Researcher: The target is the PUA domain of glutamate 5-kinase from Halalkalibacterium halodurans.
Target sequence: SGVVRIDQGAERAIMNEGKSLLPAGVTSVHGTFQAGDVVHIWNEQNKVIAKGQVTLSSEQLRKVQGRKSDEAKQLIPLV
The starting binder is a nanobody, and both chains are numbered sequentially as shown.
Starting nanobody: QVQLVETGGGLVQPGGSLRLSCAASGFDIEFYGNGWARQVPGKGLEWVSYIIGEVNFWYQDSVKGRFTISRDNAKSTVYLQMNSLKPEDTAVYYCATREIIADDDDNSISWGQGTQVTVSS

The predicted pose of the binder on its target:
């Protein structure tokens, strides 16, 4: 199974504001996964805070981690 | 299609209790943030509580110690146990859900229809 690590801002947004995790908040990607797979979300202290289904593969997410949505769309090959 | 149906609202005296239920369909609630918001008369919509993952719970200060959010993933149901109710808890309560992971900032909350809770003598 896969893991995505997130920055402190993304953690606060998820935990204190009920917002979704976006690629901009991802700091590292671990393991191999496909769109639709379930991954664990780790904070900067490597504590598991949640699970979620990804919409991007691990390969795609590595290309766009840390990027804003507009920039990320330019980096992911279109199907 | 995400669908949320609230039940359990009603009229209760101060100090009483109610348990709200939110039946979810069309998605696996485990991979979503799930919560309750309320519309207090004369005020805007405010979050009451939500749950993310298995151990991450949030409560607004005014309800801490009195309200408990929980969920049963097998039954696809989110609960709000409301104890020691006060007149200021009178509101329409809405169940809400949002994907934990999204690929775009255009992520919307899915809402139920709301259930009225009235705390009055």
Every structure and every outcome we discuss is computed, not measured. The first mutant carries D103I, in the nanobody's CDR3. Asp103 rests against the target's Thr55. What does the replacement do?

Modeller: Predicted affinity increases, so D103I is carried forward. Ile103 leaves Thr55 and lies against Ala72, Lys73 and Ile76 of the target, while its backbone hydrogen-bonds to Ser69. A nonpolar side chain probably suits Ala72 and Ile76 better than a charged one.

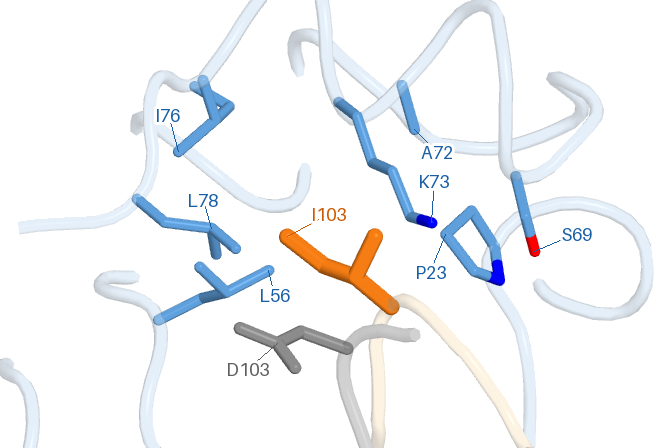
Close-up of D103I, with the old side chain in gray, the new one in orange and target residues including Ala72, Lys73 and Ile76 in blue. Here and below, any dashes link polar atoms that lie close in one sampled model; only those that persist from model to model count as bonds in the text.

Researcher: Now three replacements together: Y50K in CDR2, with I103T and D104Q in CDR3. Tyr50 lies along target residues Met15 to Gly18 and hydrogen-bonds to backbone there, Ile103 has the contacts you just described, and Asp104 forms a salt bridge with the target's Lys73.

Modeller: This mutant is expected to hurt, and the incumbent stays. Lys50 keeps only a hydrogen bond to the backbone of Asn16, Thr103 shifts to Thr55 and Leu56, and Gln104 makes only slight contact. Losing the charge pair with Lys73 may contribute, but the three effects can't be separated.

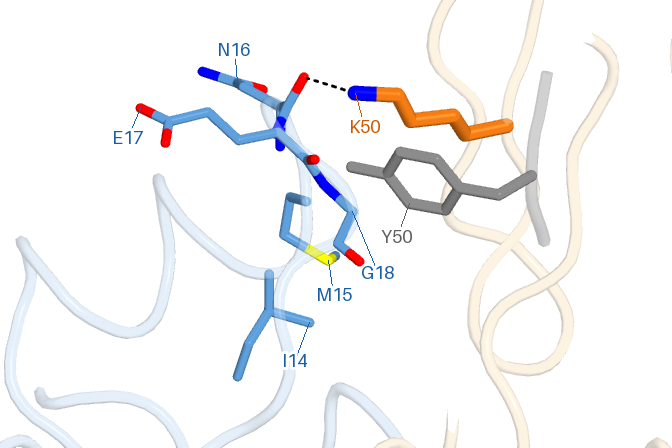
Close-up of Y50K beside the target's Met15, Asn16, Glu17 and Gly18.

Researcher: What about R98G, alone? Arg98, at the start of CDR3, hydrogen-bonds to the backbone of the target's Gly18 and lies across Gly18, Lys19 and Ser20.

Modeller: Predicted affinity decreases sharply, and the incumbent is kept. Gly98 has no lasting contact with the target, and the nanobody's Ser108 also loses its hydrogen bond to Ser20. The likely reason is simple: glycine has no side chain to cover this loop.

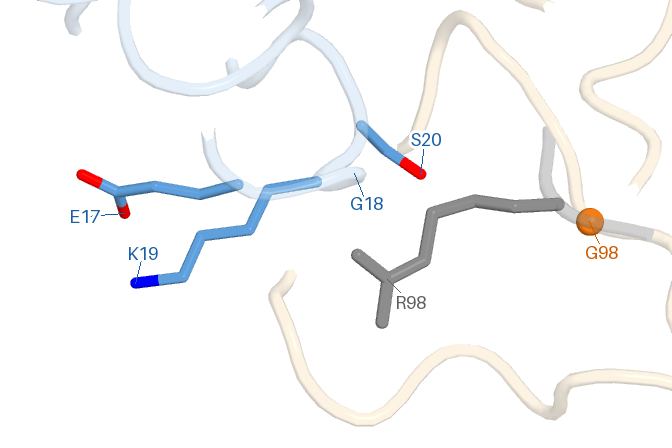
Close-up of R98G near the target's Gly18, Lys19 and Ser20.

Researcher: D104N removes a charge but hardly changes size. Asp104 touches Lys73 and pairs with it in a salt bridge. How does the mutant fare?

Modeller: It is expected to hurt, so Asp104 stays. Asn104 still lies against Lys73, but the salt bridge is gone. That fits a role for the negative charge opposite a lysine.

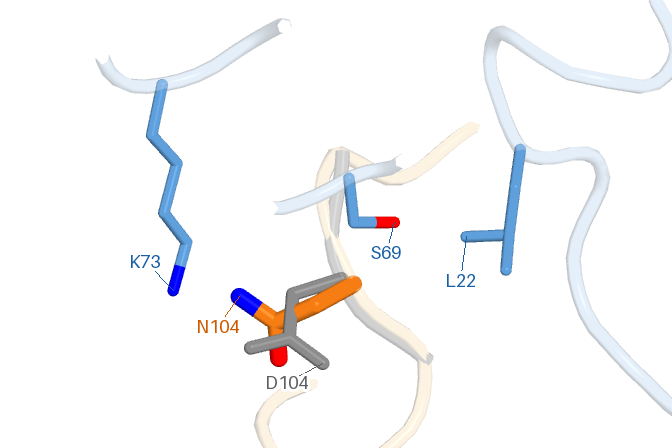
Close-up of D104N beside the target's Lys73, Ser69 and Leu22.

Researcher: Another CDR3 triple: E99G, I103D and S108G. Glu99 hydrogen-bonds through its backbone to the target's Ser20, Ser108 bonds to the same serine, and Ile103 sits against Ala72, Lys73 and Ile76.

Modeller: A large drop in predicted affinity; the incumbent is unchanged. The model can't place any of the three new residues with confidence, so their contacts can't be read. Returning a charge to the nonpolar patch at 103 may be part of it, but nothing here isolates one replacement.

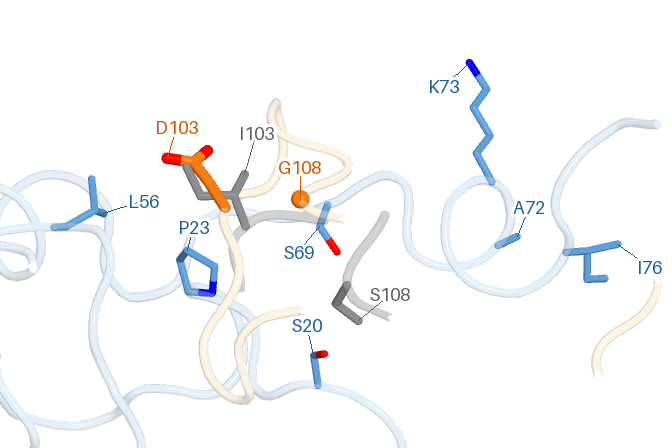
Close-up of I103D and S108G with target residues including Ser20, Ala72, Lys73 and Ile76.

Researcher: Consider D105W, also in CDR3. Asp105 hydrogen-bonds to the backbone of the target's Ser20.

Modeller: The replacement is expected to hurt badly, and Asp105 remains. Trp105 has no reliable predicted position. Tryptophan is far larger than aspartate and can't carry its charge, so it may simply not fit here.

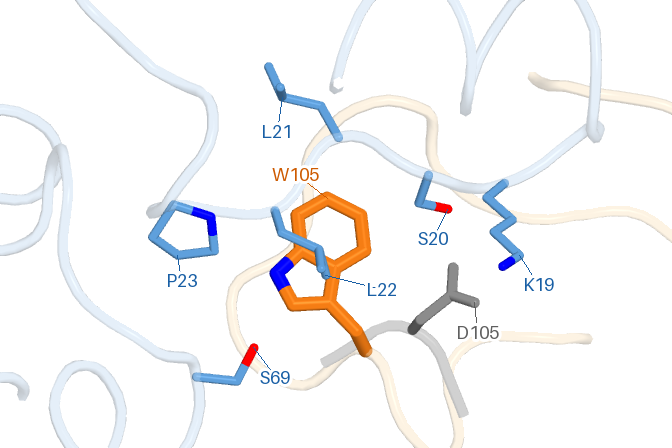
Close-up of D105W near the target's Ser20, Leu21 and Leu22.

Researcher: And I52D in CDR2? Ile52 rests against the target's Ile14.

Modeller: Predicted affinity decreases, leaving the incumbent in place. Asp52 makes only marginal contact with Ile14. A charged side chain is a poor partner for an isoleucine, which probably explains the loss.

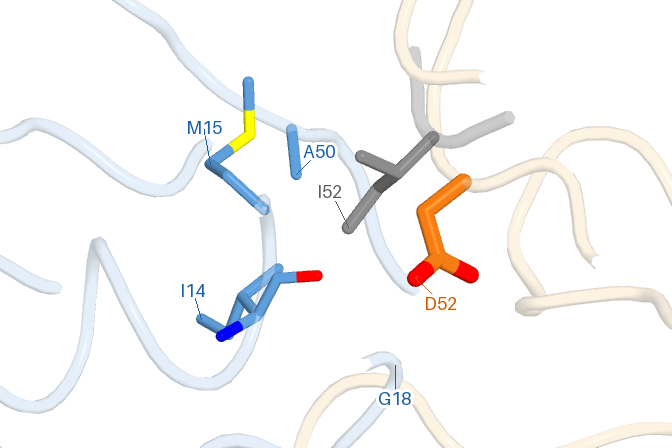
Close-up of I52D beside the target's Ile14 and Met15.

Researcher: I100F keeps CDR3 position 100 nonpolar but makes it aromatic. Ile100 lies against the target's Ile41 and Gly52, and its backbone pairs with that of Leu21.

Modeller: Despite wider contact, predicted affinity falls steeply, and Ile100 stays. Phe100 touches Ile14, Ile41, Ala50 and Gly52 and keeps the backbone pairing. Contacts alone don't explain the result; the ring's bulk may carry a cost they don't show.

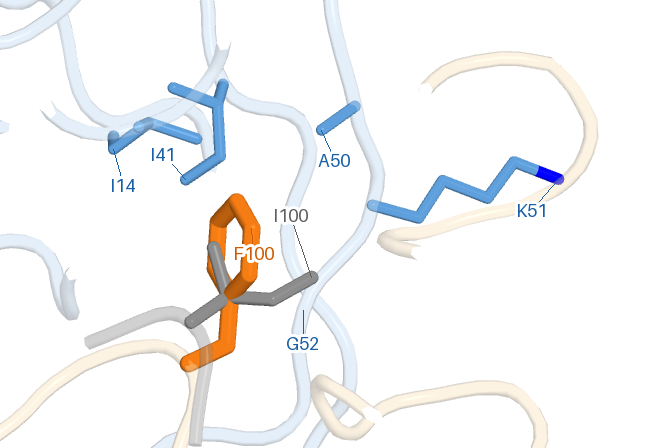
Close-up of I100F among the target's Ile14, Ile41, Ala50 and Gly52.

Researcher: Next, F31Y in CDR1, V55G in CDR2 and I100L in CDR3, as one mutant. Phe31 covers the target's Val38, Lys51, Gly52 and Gln53, Val55 touches nothing on the target, and Ile100 is as before.

Modeller: Predicted affinity increases, and all three replacements join the incumbent. Yet the contacts hardly move: Tyr31 matches Phe31, Gly55 still touches nothing, and Leu100 keeps Ile41 and the backbone pairing but gives up Gly52. They don't explain the gain, nor show which replacement brings it.

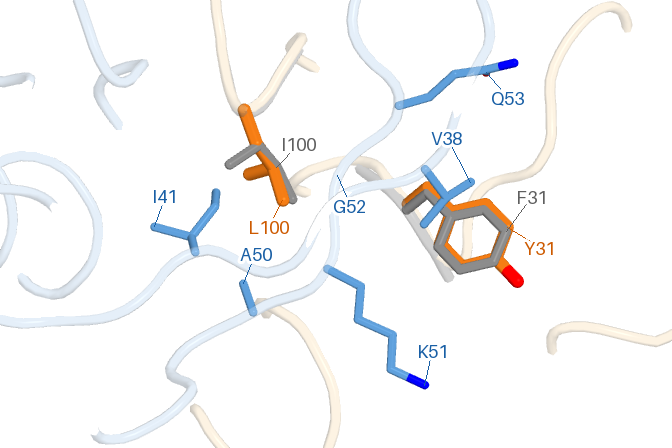
Close-up of F31Y and I100L with target residues including Val38, Ile41, Gly52 and Gln53.

Researcher: On that new incumbent, take Y32S in CDR1 with Y50E and N56E in CDR2. Tyr32 hydrogen-bonds to the target's Gln53, Tyr50 rests on Gly18, and Asn56 touches Met15 and bonds to the backbone of Ile49.

Modeller: This one is expected to hurt, and none of it is kept. Ser32 no longer reaches the target, Glu50 scarcely meets Gly18, and Glu56 keeps Met15 but loses the bond to Ile49. Serine's small size may explain the first loss, though the shares of the three remain unknown.

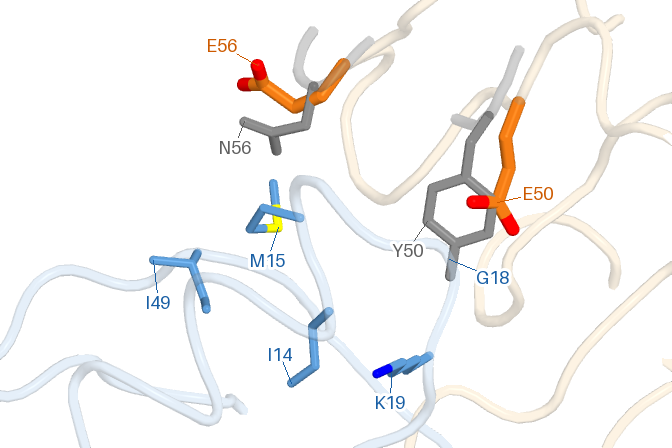
Close-up of Y50E and N56E near the target's Met15, Gly18 and Ile49.

Researcher: Y50H, I52T and L100F come together next. Tyr50 rests on Gly18, Ile52 on Ile14 and Met15, and Leu100 on Ile41, all in the target.

Modeller: Predicted affinity decreases by a large margin; the incumbent survives. None of the new side chains is placed confidently, so the contacts offer no explanation. Phenylalanine at 100 has now accompanied two large losses, one of them as a lone replacement.

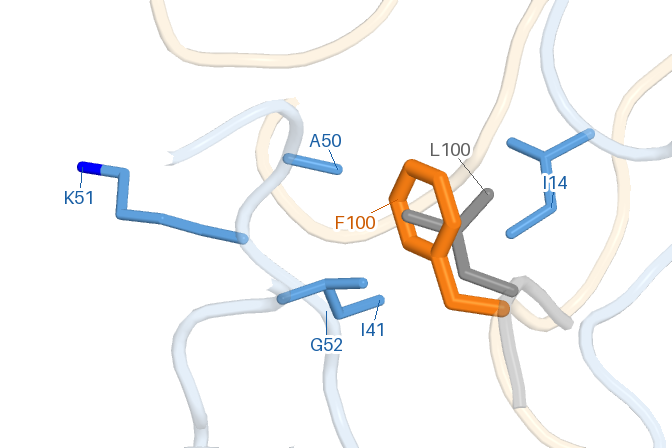
Close-up of L100F near the target's Ile14, Ile41, Ala50 and Gly52.

Researcher: Back to position 98 with R98Q. Arg98 still bonds to the backbone of Gly18 and covers Gly18, Lys19 and Ser20.

Modeller: Predicted affinity is essentially unchanged, so the incumbent keeps its arginine. Gln98 retains the bond to Gly18 and the contact with Lys19. The positive charge therefore seems dispensable, provided the side chain is long and polar.

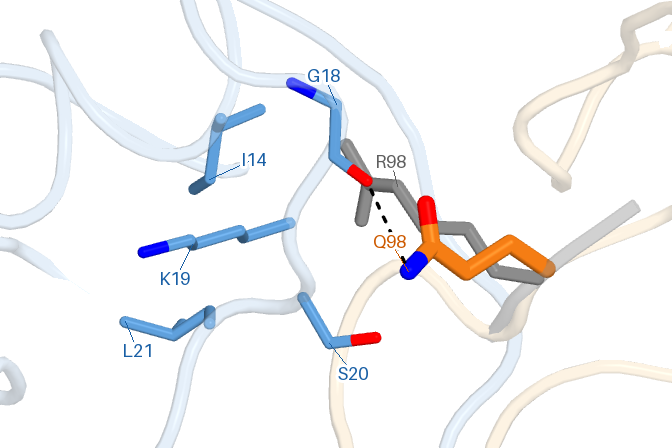
Close-up of R98Q by the target's Gly18, Lys19 and Ser20.

Researcher: Then R98N, which is polar too, but shorter. The contacts at stake are the same.

Modeller: Here predicted affinity decreases, and Arg98 stays. Asn98 bonds to the backbone of Gly18 and also to Ser20, but no longer lies against Lys19. Its shorter reach is the likely weakness, since glutamine keeps that contact.

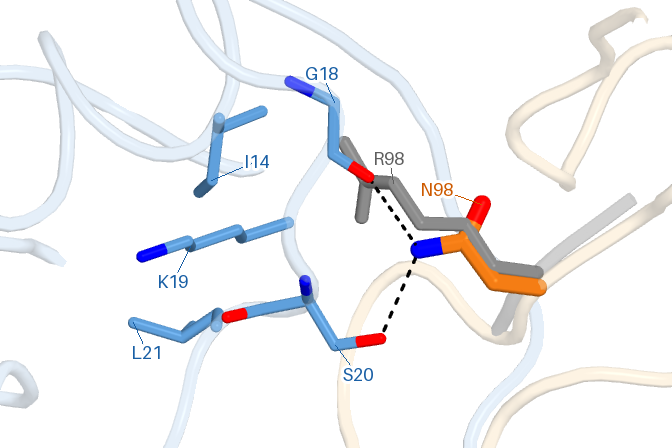
Close-up of R98N by the target's Gly18, Lys19 and Ser20.

Researcher: S108D is a single replacement late in CDR3, where Ser108 hydrogen-bonds to the target's Ser20.

Modeller: No real change is predicted, and the incumbent stands. Asp108 also bonds to Ser20, so either polar side chain appears to serve.

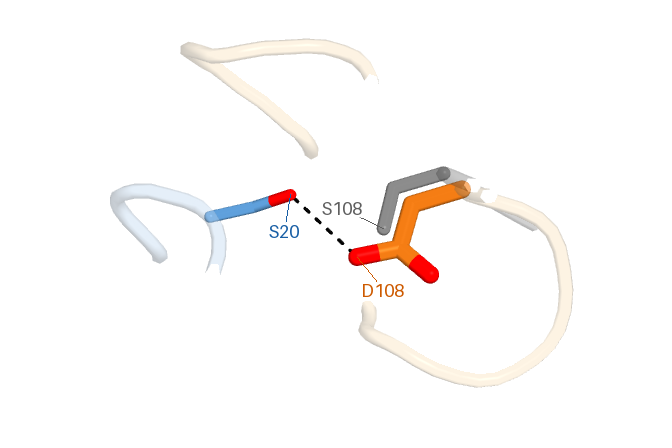
Close-up of S108D beside the target's Ser20.

Researcher: A102L enlarges a small CDR3 residue. Ala102 pairs backbone to backbone with the target's Leu21.

Modeller: It is expected to hurt severely, and Ala102 is retained. Leu102 can't be placed with confidence. The extra bulk may disturb the backbone pairing, though the model doesn't show how.

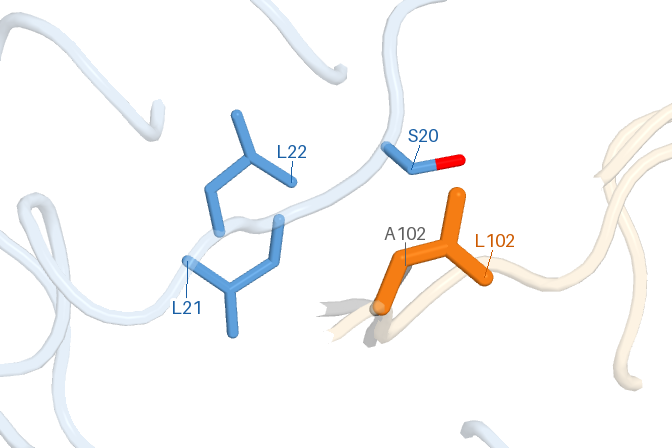
Close-up of A102L near the target's Ser20, Leu21 and Leu22.

Researcher: Y31F reverses one earlier replacement. Tyr31 covers the target's Val38, Lys51, Gly52 and Gln53 and shares a backbone pairing with Gln53.

Modeller: Predicted affinity stays level, and Tyr31 remains. Phe31 keeps Val38, Lys51 and Gly52 but loses both contacts with Gln53. The aromatic ring seems to matter more than the hydroxyl, so F31Y probably added little to the earlier gain.

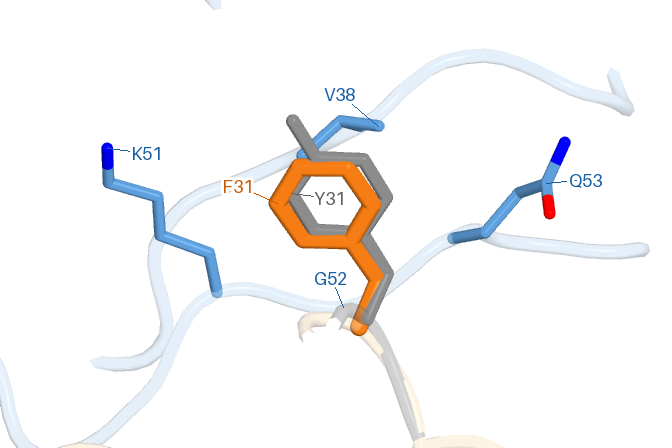
Close-up of Y31F over the target's Val38, Lys51, Gly52 and Gln53.

Researcher: What of G33L, in CDR1? Gly33 has no lasting contact with the target.

Modeller: Predicted affinity increases by a large margin, and G33L enters the incumbent. Leu33 now rests against the target's Gly18, and the nanobody's Ile101 gains contact with Gly52 and Val54. The added nonpolar surface likely helps, though these contacts look modest for so large a gain.

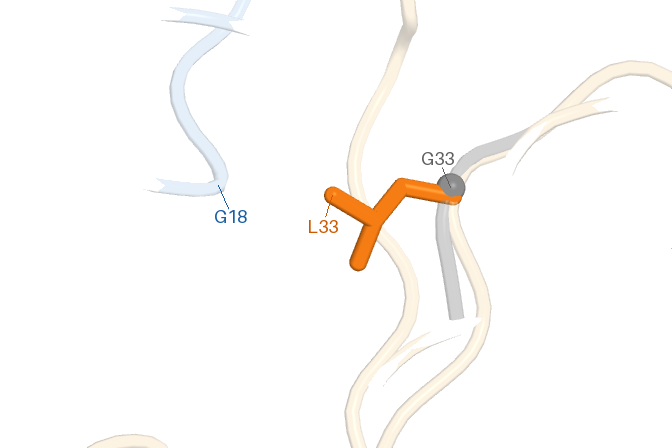
Close-up of G33L beside the target's Gly18.

Researcher: W58A trims a large CDR2 residue. Trp58 only grazes the target's Met15 and Asn16.

Modeller: The replacement is expected to hurt greatly, and Trp58 stays. Ala58 loses even that slight contact, Tyr50 no longer touches Met15, and Ser108 loses its bond to Ser20. Such light contact doesn't explain the size of the drop; the tryptophan may matter for holding the nanobody's own loops.

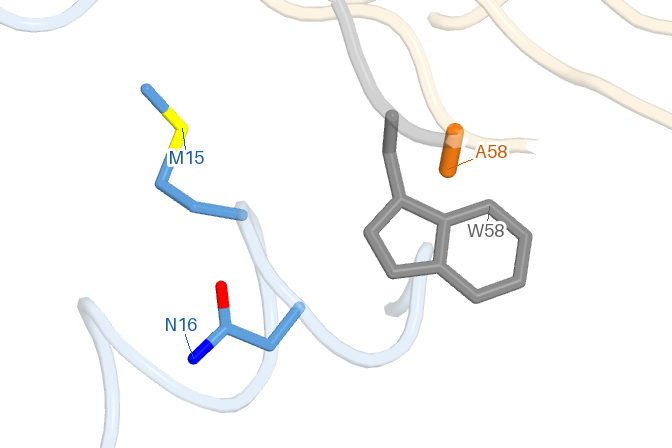
Close-up of W58A near the target's Met15 and Asn16.

Researcher: Where does that leave the design?

Modeller: The overall best is the start plus D103I, F31Y, V55G, I100L and G33L, with a predicted affinity far above the starting design's.
Final nanobody: QVQLVETGGGLVQPGGSLRLSCAASGFDIEYYLNGWARQVPGKGLEWVSYIIGEGNFWYQDSVKGRFTISRDNAKSTVYLQMNSLKPEDTAVYYCATRELIAIDDDNSISWGQGTQVTVSS

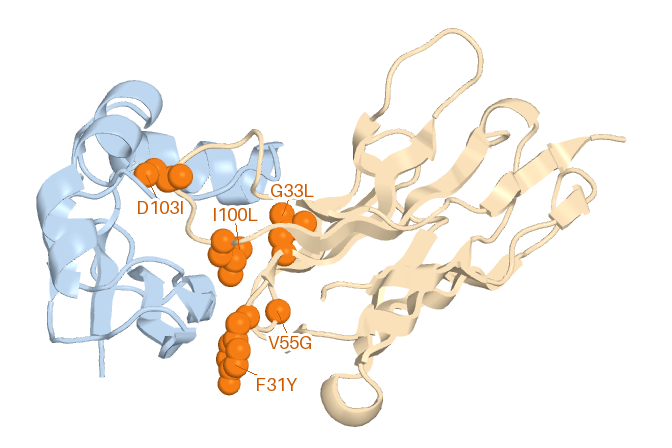
The whole final complex, with the target in pale blue, the nanobody in pale orange and the side chains that differ from the start as orange spheres.

Researcher: So what does this target want from a binder?

Modeller: The predictions favor a CDR3 that runs along the target's 18 to 22 loop. Position 98 needs a long polar side chain: arginine and glutamine rank alike, asparagine is worse and glycine far worse. Position 102 should stay small. At 108, serine or aspartate can bond to Ser20.

Further along CDR3, isoleucine at 103 suits the patch around Ala72 and Ile76, while aspartate at 104 answers Lys73. Keep aspartate at 105 and avoid tryptophan there. At 100, choose a branched aliphatic side chain, not phenylalanine; leucine arrived in a favorable group, so its own merit over isoleucine is unproven.

From CDR1, the predictions favor an aromatic residue at 31, over Val38 and Gly52, and leucine at 33, against Gly18. In CDR2, position 52 wants a nonpolar side chain facing Ile14, and Trp58 is worth keeping even though its contacts don't say why. Tyr32, Tyr50 and Asn56 also look worth keeping, but more tentatively, because they were changed only in groups.